Antibody Fv variants against bacterial CutA1

The target was the bacterial divalent ion tolerance protein CutA1: MGTLPSPARCAMQDAPRKDKGRSPMPSMVYITASGPDEADAIAAALVERRLAACVNVLGPIRSVYRWEGAVEKATEVALIAKTADDRVQDLIGAVRSMHSYDVPCIVVLPVTTGNPDFLDWIHAETR

The starting Fv, with its heavy chain (HC) and light chain (LC) each numbered sequentially: VH: QVQLVQSGAEVKKPGASVKVSCKAFGYTFTDHYMHWVRQAPGQGLEWVGWIYPNSGDTNYAQKFQGRVTMTRDTSISTAYMELSRLRSDDTAVYYCARGLGGSYVLAIWGQGTMVTVSS VL: DIQMTQSPSSVSASVGDRVTIACRASESVYFLVNWYQQRPGKAPQLLIYAANKLQSGVPSRFSGSGSGTDFTLTINSLQPEDFATYYCQQELTERPTFGGGTKLEIK

Predicted structure:
Amino acid sequence: MGTLPSPARCAMQDAPRKDKGRSPMPSMVYITASGPDEADAIAAALVERRLAACVNVLGPIRSVYRWEGAVEKATEVALIAKTADDRVQDLIGAVRSMHSYDVPCIVVLPVTTGNPDFLDWIHAETR
Amino acid sequence: QVQLVQSGAEVKKPGASVKVSCKAFGYTFTDHYMHWVRQAPGQGLEWVGWIYPNSGDTNYAQKFQGRVTMTRDTSISTAYMELSRLRSDDTAVYYCARGLGGSYVLAIWGQGTMVTVSS
Amino acid sequence: DIQMTQSPSSVSASVGDRVTIACRASESVYFLVNWYQQRPGKAPQLLIYAANKLQSGVPSRFSGSGSGTDFTLTINSLQPEDFATYYCQQELTERPTFGGGTKLEIK
Repeated sequence: MGTLPSPARCAMQDAPRKDKGRSPMPSMVYITASGPDEADAIAAALVERRLAACVNVLGPIRSVYRWEGAVEKATEVALIAKTADDRVQDLIGAVRSMHSYDVPCIVVLPVTTGNPDFLDWIHAETR
Repeated sequence: QVQLVQSGAEVKKPGASVKVSCKAFGYTFTDHYMHWVRQAPGQGLEWVGWIYPNSGDTNYAQKFQGRVTMTRDTSISTAYMELSRLRSDDTAVYYCARGLGGSYVLAIWGQGTMVTVSS
Repeated sequence: DIQMTQSPSSVSASVGDRVTIACRASESVYFLVNWYQQRPGKAPQLLIYAANKLQSGVPSRFSGSGSGTDFTLTINSLQPEDFATYYCQQELTERPTFGGGTKLEIK
């Protein structure tokens, strides 16, 4: 399951919302997980619950960080979730409940522009 | 001090409707999904559905599609569940329950509302 | 929907016993299983979430384990207040489902 969704597949959804409100701009959410099992569970749950349109599991990363006065190293798994801005707080709450860390990395990166069909697809799949 | 307080017991005839309320205290009502779970006497827990109070979006168990309506009034931090065309097998205690953010971990439960459907 | 099957449906045990309750999902739910305790006449209470994390205030004699399809709740050294019904619940999907429950009775 490490396959990322193709932009061509995303472009098949072309209908805008009917109301006057325009879709909120999407956000990307950078998440690190303690290992691949945790990453897979987070990714599956976020998509199954429509809290993200897709989640890229980027694979293993080597982390270097300062903790209690010492520089430490760990192997983690990085993820990027793509979601609508109005889903972000629920996404954060869900990841916190699933995560093994007391203080997990969950950082929101606002999307300022992009392929309009892809941005619309993110909105549609998080309703 | 987080708590959910539900409306009182109801006795209904078959074919009627019932509307149960759930008032939230001690947290930002619009930030959390509100779930409804029922339990027939002597039986297990059965998920009915959820409402997201911010948007009013709902999701219902397939069994209840077309008979249940979940609504909310954000000005009084209250969620509602209405079940129509009642049958005797709808006799149950109906609970509201709140998750942790967008999670379905049901950490906070109301006291339950007994709904009795009898002729 | 994902079916959650609990076993046994009931168990009789004595204070001080160790009890294990099983829960099986019809397909993988990863570690996304929660456990609830319901004492007679009371609302359910969350015991364990994410398969093995204890909710705040839950005694350490409760523990959970499992991933994928097979999960267990273990109660070490039963206390009188532990005689209750226990439910598992999957939270992977947008329509969560509960197991049928396991009633723990005093011998």

All structures and effects on binding described here were computational predictions, and none was measured.

With arginine in place of LC Thr93, the variant ranked level with the starting Fv. Threonine had only grazed target Glu48 and Arg49, whereas arginine lay against Glu48 and formed a salt bridge with it. The charges were complementary, but the cost of desolvating and ordering a long side chain may have cancelled the benefit. The mutation was not kept.

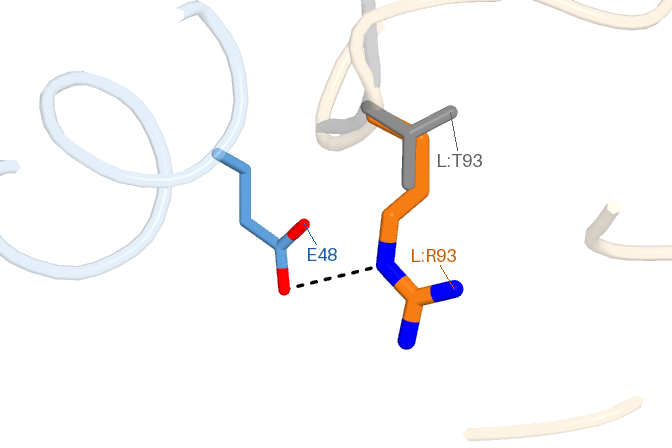
Arginine (new side chain, orange) in place of LC Thr93 (old side chain, gray), with target Glu48 in blue. Throughout, dashed lines are the polar contacts of just the one model drawn; a bond that most other predictions lack is treated as absent in the text.

Arginine in place of both HC Gly102 and LC Glu91 was predicted to bind far more weakly. The glycine had shared a main-chain hydrogen bond with target Asp90, and the glutamate had held target Arg49 through a salt bridge and a backbone hydrogen bond. The variant could not be placed reliably on the target. Crowding at HC 102 and repulsion between LC 91 and target Arg49 were both plausible causes, and both mutations were dropped.

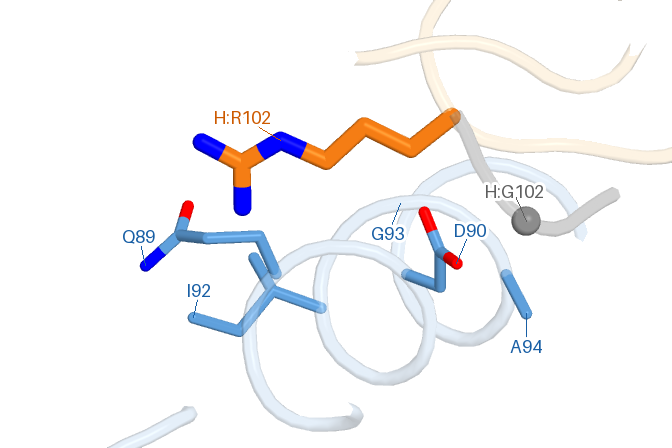
Arginine in place of HC Gly102, overlaid on the earlier design's pose near target Asp90, Gly93 and Ala94.

With threonine in place of HC Gly101 and aspartate in place of LC Glu91, the modelled interface improved. The glycine had scarcely reached target Asp90 and Gly93, while threonine rested on both and made a main-chain hydrogen bond with target Ala94. Aspartate preserved the salt bridge and backbone hydrogen bond to target Arg49. Threonine may have filled the shallow space over a helical glycine, although the shorter acid could also have contributed. This variant became the parent sequence.

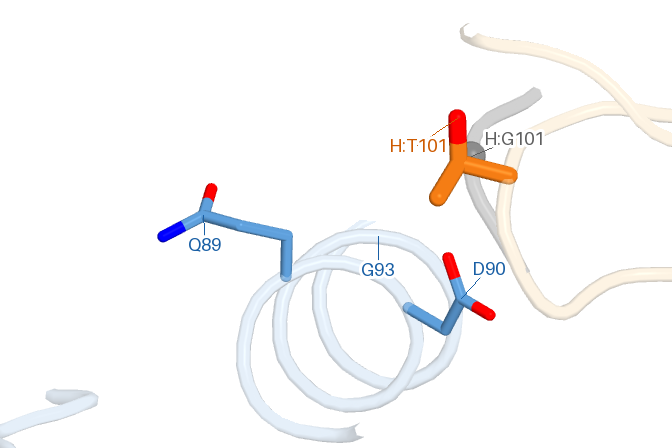
Threonine in place of HC Gly101, with target Gln89, Asp90 and Gly93.

Glutamate in place of HC Ser103 ranked far lower than the new parent sequence. Serine had lightly touched target Arg49 and Ser97, and glutamate found no stable partner, despite the nearby arginine. So small a loss of contact hardly explained the result, but a longer, charged side chain may have been difficult to accommodate. Serine was retained.

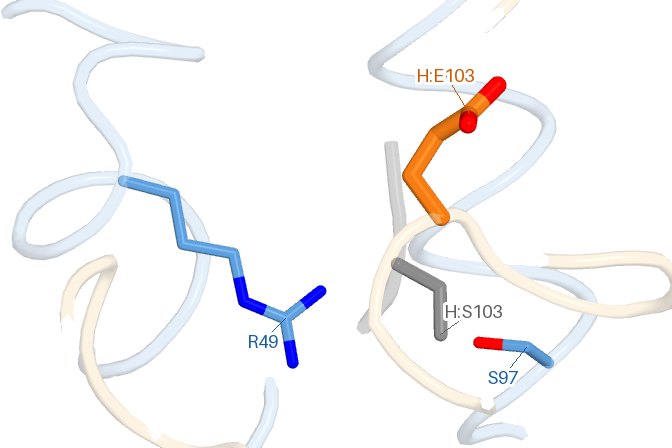
Glutamate in place of HC Ser103, with target Arg49 and Ser97.

A variant with threonine in place of HC Ser103 and proline in place of LC Arg95 was predicted to bind more tightly. Threonine brushed target Ala94 as well as Arg49 and Ser97, while neither residue at LC 95 had a lasting target contact. Elsewhere, LC Thr93 gained a hydrogen bond to target Glu48, HC Tyr52 lost its hydrogen bond to target Asp90, and LC Glu94 lost its salt bridge with target Arg50. Threonine and proline both restrict backbone motion, so the gain may have come from loop shape, though neither was tested alone. Both entered the parent sequence.

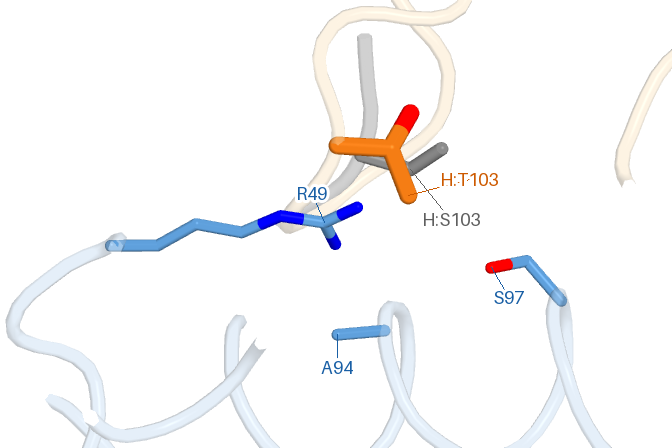
Threonine in place of HC Ser103, with target Arg49, Ala94 and Ser97.

Glutamate in place of HC Asp57, together with tyrosine in place of LC Lys53, was far inferior by the score. The aspartate had paired with target Arg87 in the starting Fv but no longer did, and glutamate restored that salt bridge. Lysine had hydrogen bonded to the backbone of target Ser97 and His99, whereas tyrosine only skimmed target His99 and Ser100. A lysine amine suits the free carbonyls at the end of a helix, and its loss probably outweighed the regained ion pair. Neither mutation was kept.

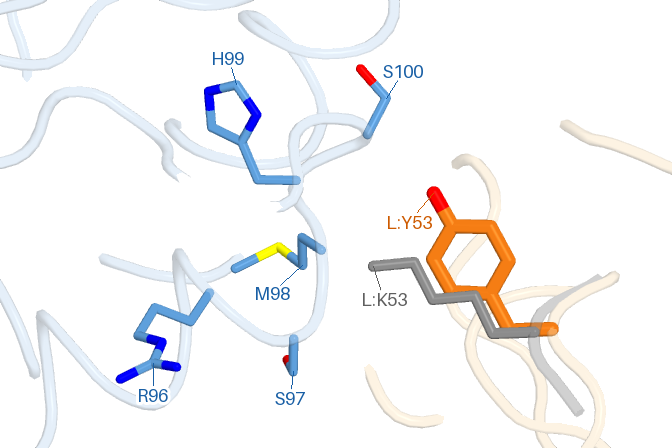
Tyrosine in place of LC Lys53, with target Arg96 through Ser100.

With tryptophan in place of HC Gly102, predicted affinity was much lower. In the parent sequence, this glycine made a backbone hydrogen bond to target Arg49, but the variant had no dependable binding geometry. The mutation was made alone, so the position evidently could not take an indole, perhaps because the loop ran too close to the target or needed glycine's backbone freedom. Glycine stayed.

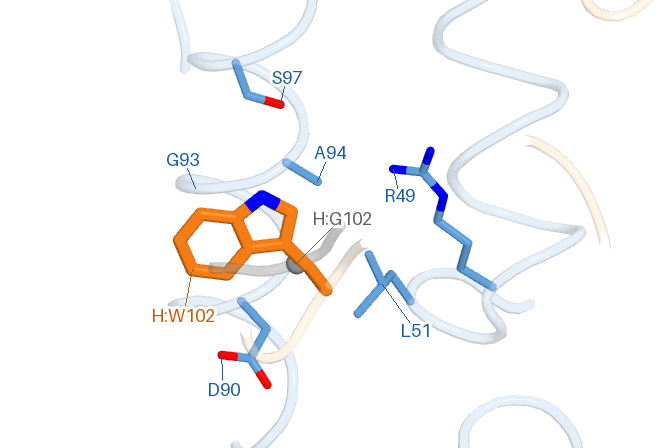
Tryptophan in place of HC Gly102, with target Arg49, Leu51, Asp90 and Ala94.

Pairing glutamate in place of HC Asp57 with glycine in place of LC Leu92 made the modelled interface deteriorate sharply. The aspartate had no persistent contact to lose, but leucine had covered target Ala44, Ala45 and Glu48. The variant's placement was uncertain. Removing nonpolar cover from this helix face seemed the likelier cause, although the HC glutamate had also been in an earlier low-ranking pair and could not be cleared. The parent sequence was unchanged.

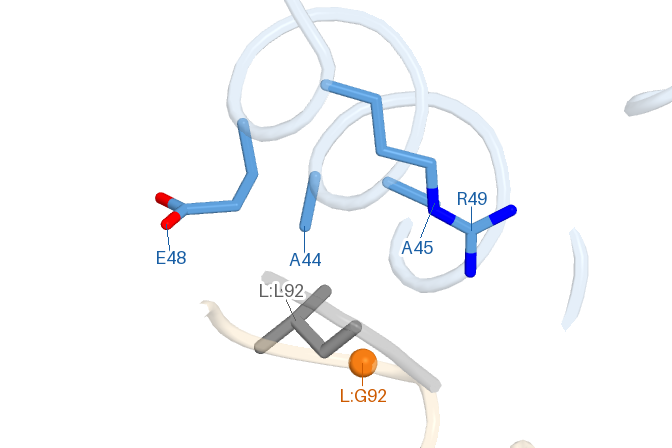
Glycine in place of LC Leu92, with target Ala44, Ala45, Glu48 and Arg49.

Tyrosine in place of HC Gly102, combined with histidine in place of LC Tyr30, ranked much lower. The glycine had supplied its backbone hydrogen bond to target Arg49, and the LC tyrosine had lain across target Asp40, Ala41 and Ala44. No trustworthy pose emerged for the variant, which was set aside. The result fitted the earlier trouble with bulk at HC 102, leaving the effect of the smaller, more polar histidine unknown.

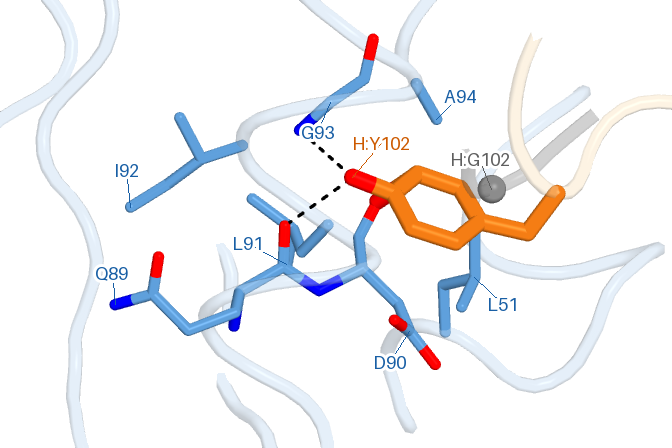
Tyrosine in place of HC Gly102, with target Leu51 and Gln89 through Ala94.

Tyrosine in place of LC Thr93 left predicted affinity essentially unchanged. The ring still leaned on target Glu48 but lacked threonine's hydrogen bond to it, and HC Tyr104 lost its packing against target Arg49. As with arginine earlier, the position appeared to tolerate a larger side chain without profiting from it. Threonine remained.

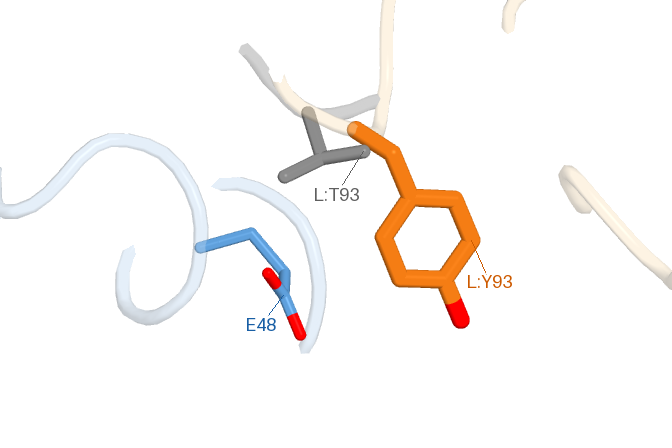
Tyrosine in place of LC Thr93, with target Glu48.

The variant carrying glutamate in place of LC Tyr30 and isoleucine in place of LC Leu92 was predicted to bind much more weakly. The original residues had together covered the target helix from Asp40 to Glu48, and the new ones could not be located with confidence. Glutamate would have brought negative charge near target Asp40 while removing an aromatic surface, and beta-branched isoleucine may have fitted the alanines less well. Their effects were not separated, and both were discarded.

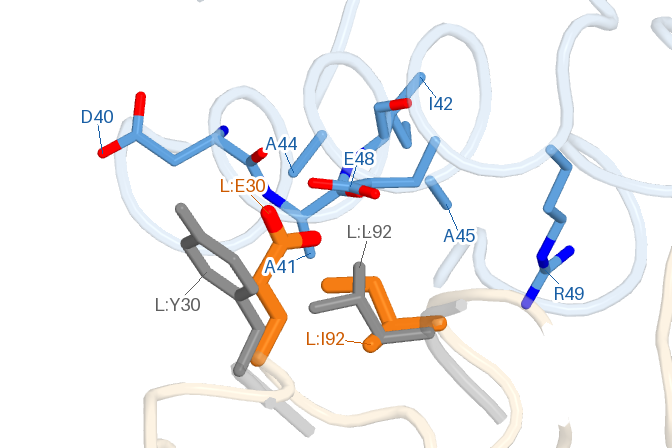
Isoleucine in place of LC Leu92 and glutamate in place of LC Tyr30, overlaid on the earlier design's pose near target Asp40, Ala41, Ala44, Ala45 and Glu48.

Histidine in place of HC Tyr33, with glutamate in place of HC Tyr104, was inferior by the score. HC Tyr33 had hydrogen bonded to target Asp90, which the shorter histidine hardly reached. HC Tyr104 had rested against target Arg49, and glutamate formed no lasting contact there despite its opposite charge. The hydrogen bond from LC Thr93 to target Glu48 also disappeared. Lost reach and lost aromatic packing may both have mattered, and the tyrosines were kept.

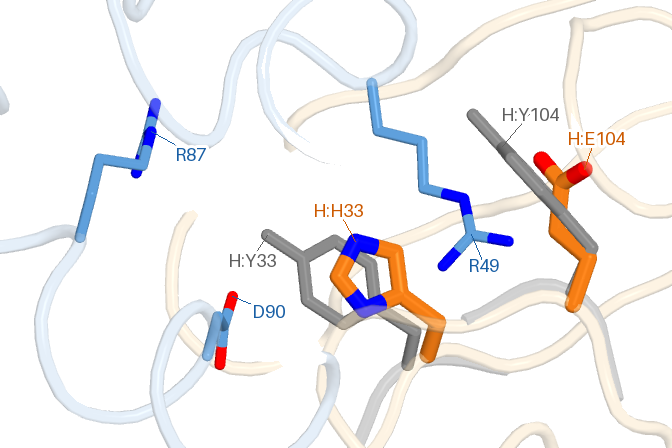
Histidine in place of HC Tyr33 and glutamate in place of HC Tyr104, with target Arg49, Arg87 and Asp90.

With phenylalanine in place of LC Leu32, the modelled interface deteriorated greatly. Leucine had nestled against target Met98, whereas the variant gave no credible binding arrangement. Both side chains are hydrophobic, which suggested that the size or rigid shape of the ring was the problem. Leucine stayed in the parent sequence.

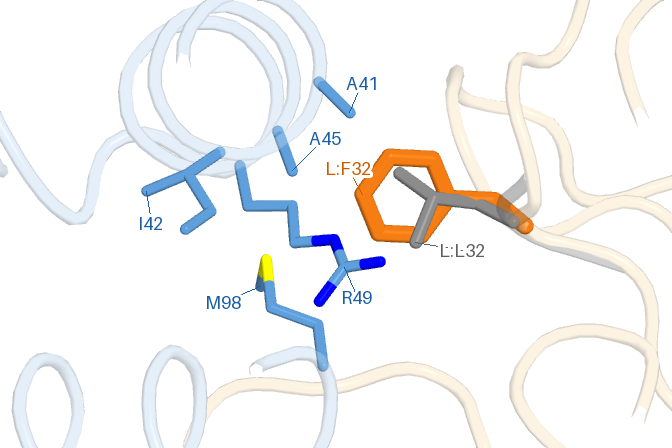
Phenylalanine in place of LC Leu32, with target Ala41, Ile42, Ala45, Arg49 and Met98.

Serine in place of HC Gly99 ranked higher than the parent sequence. Neither residue made steady contact with the target, so the contacts did not explain the gain. Serine may have steadied the base of the third HC binding loop. The mutation was kept.

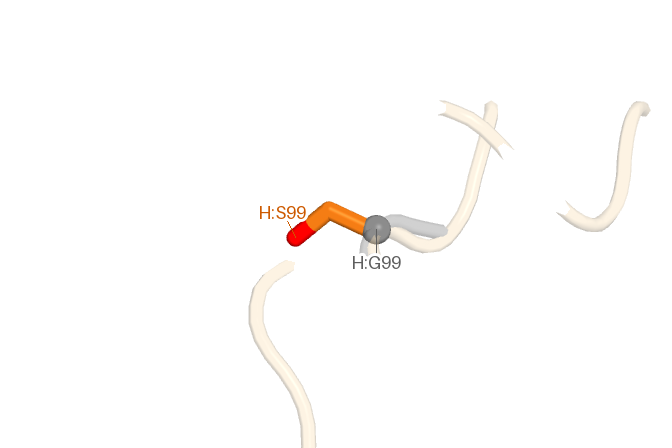
Serine in place of HC Gly99, with no target residue near enough to be drawn.

The best design ranked far higher than the starting Fv and carried the new residues HC Ser99, Thr101 and Thr103 and LC Asp91 and Pro95. Its interface was predicted with confidence.

Its sequence was: VH: QVQLVQSGAEVKKPGASVKVSCKAFGYTFTDHYMHWVRQAPGQGLEWVGWIYPNSGDTNYAQKFQGRVTMTRDTSISTAYMELSRLRSDDTAVYYCARSLTGTYVLAIWGQGTMVTVSS VL: DIQMTQSPSSVSASVGDRVTIACRASESVYFLVNWYQQRPGKAPQLLIYAANKLQSGVPSRFSGSGSGTDFTLTINSLQPEDFATYYCQQDLTEPPTFGGGTKLEIK

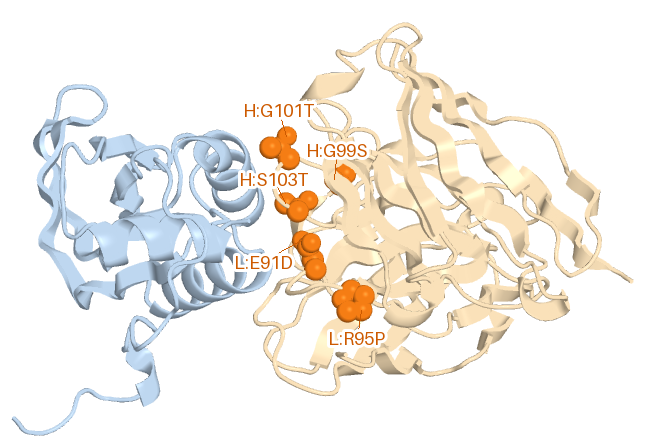
The final complex, with the target in pale blue, the Fv in pale orange and the side chains that differ from the start as orange spheres.

Overall, the predictions favored closely fitted nonpolar side chains on the target's helices: aromatic LC Tyr30 and Phe31 around target Ala41, LC Leu92 over target Ala44 and Ala45, and LC Leu32 against target Met98. Target Arg49 was best met by an acid at LC 91, the ring of HC Tyr104 and the backbone of HC Gly102. Hydrogen bond donors with enough reach served at either side, HC Tyr33 for target Asp90 and LC Lys53 for the backbone of target Ser97 and His99. Gains came with small polar residues in the third HC loop, including HC Thr101 over target Gly93, although only HC Ser99 was tested apart from an LC mutation.

The predictions disfavored bulk at HC 102, phenylalanine at LC 32 and glutamate at HC 103, along with every paired change that replaced LC Tyr30, Lys53 or Leu92, or HC Tyr33 and Tyr104. LC 93 was permissive, and an added salt bridge was not by itself enough to raise predicted affinity.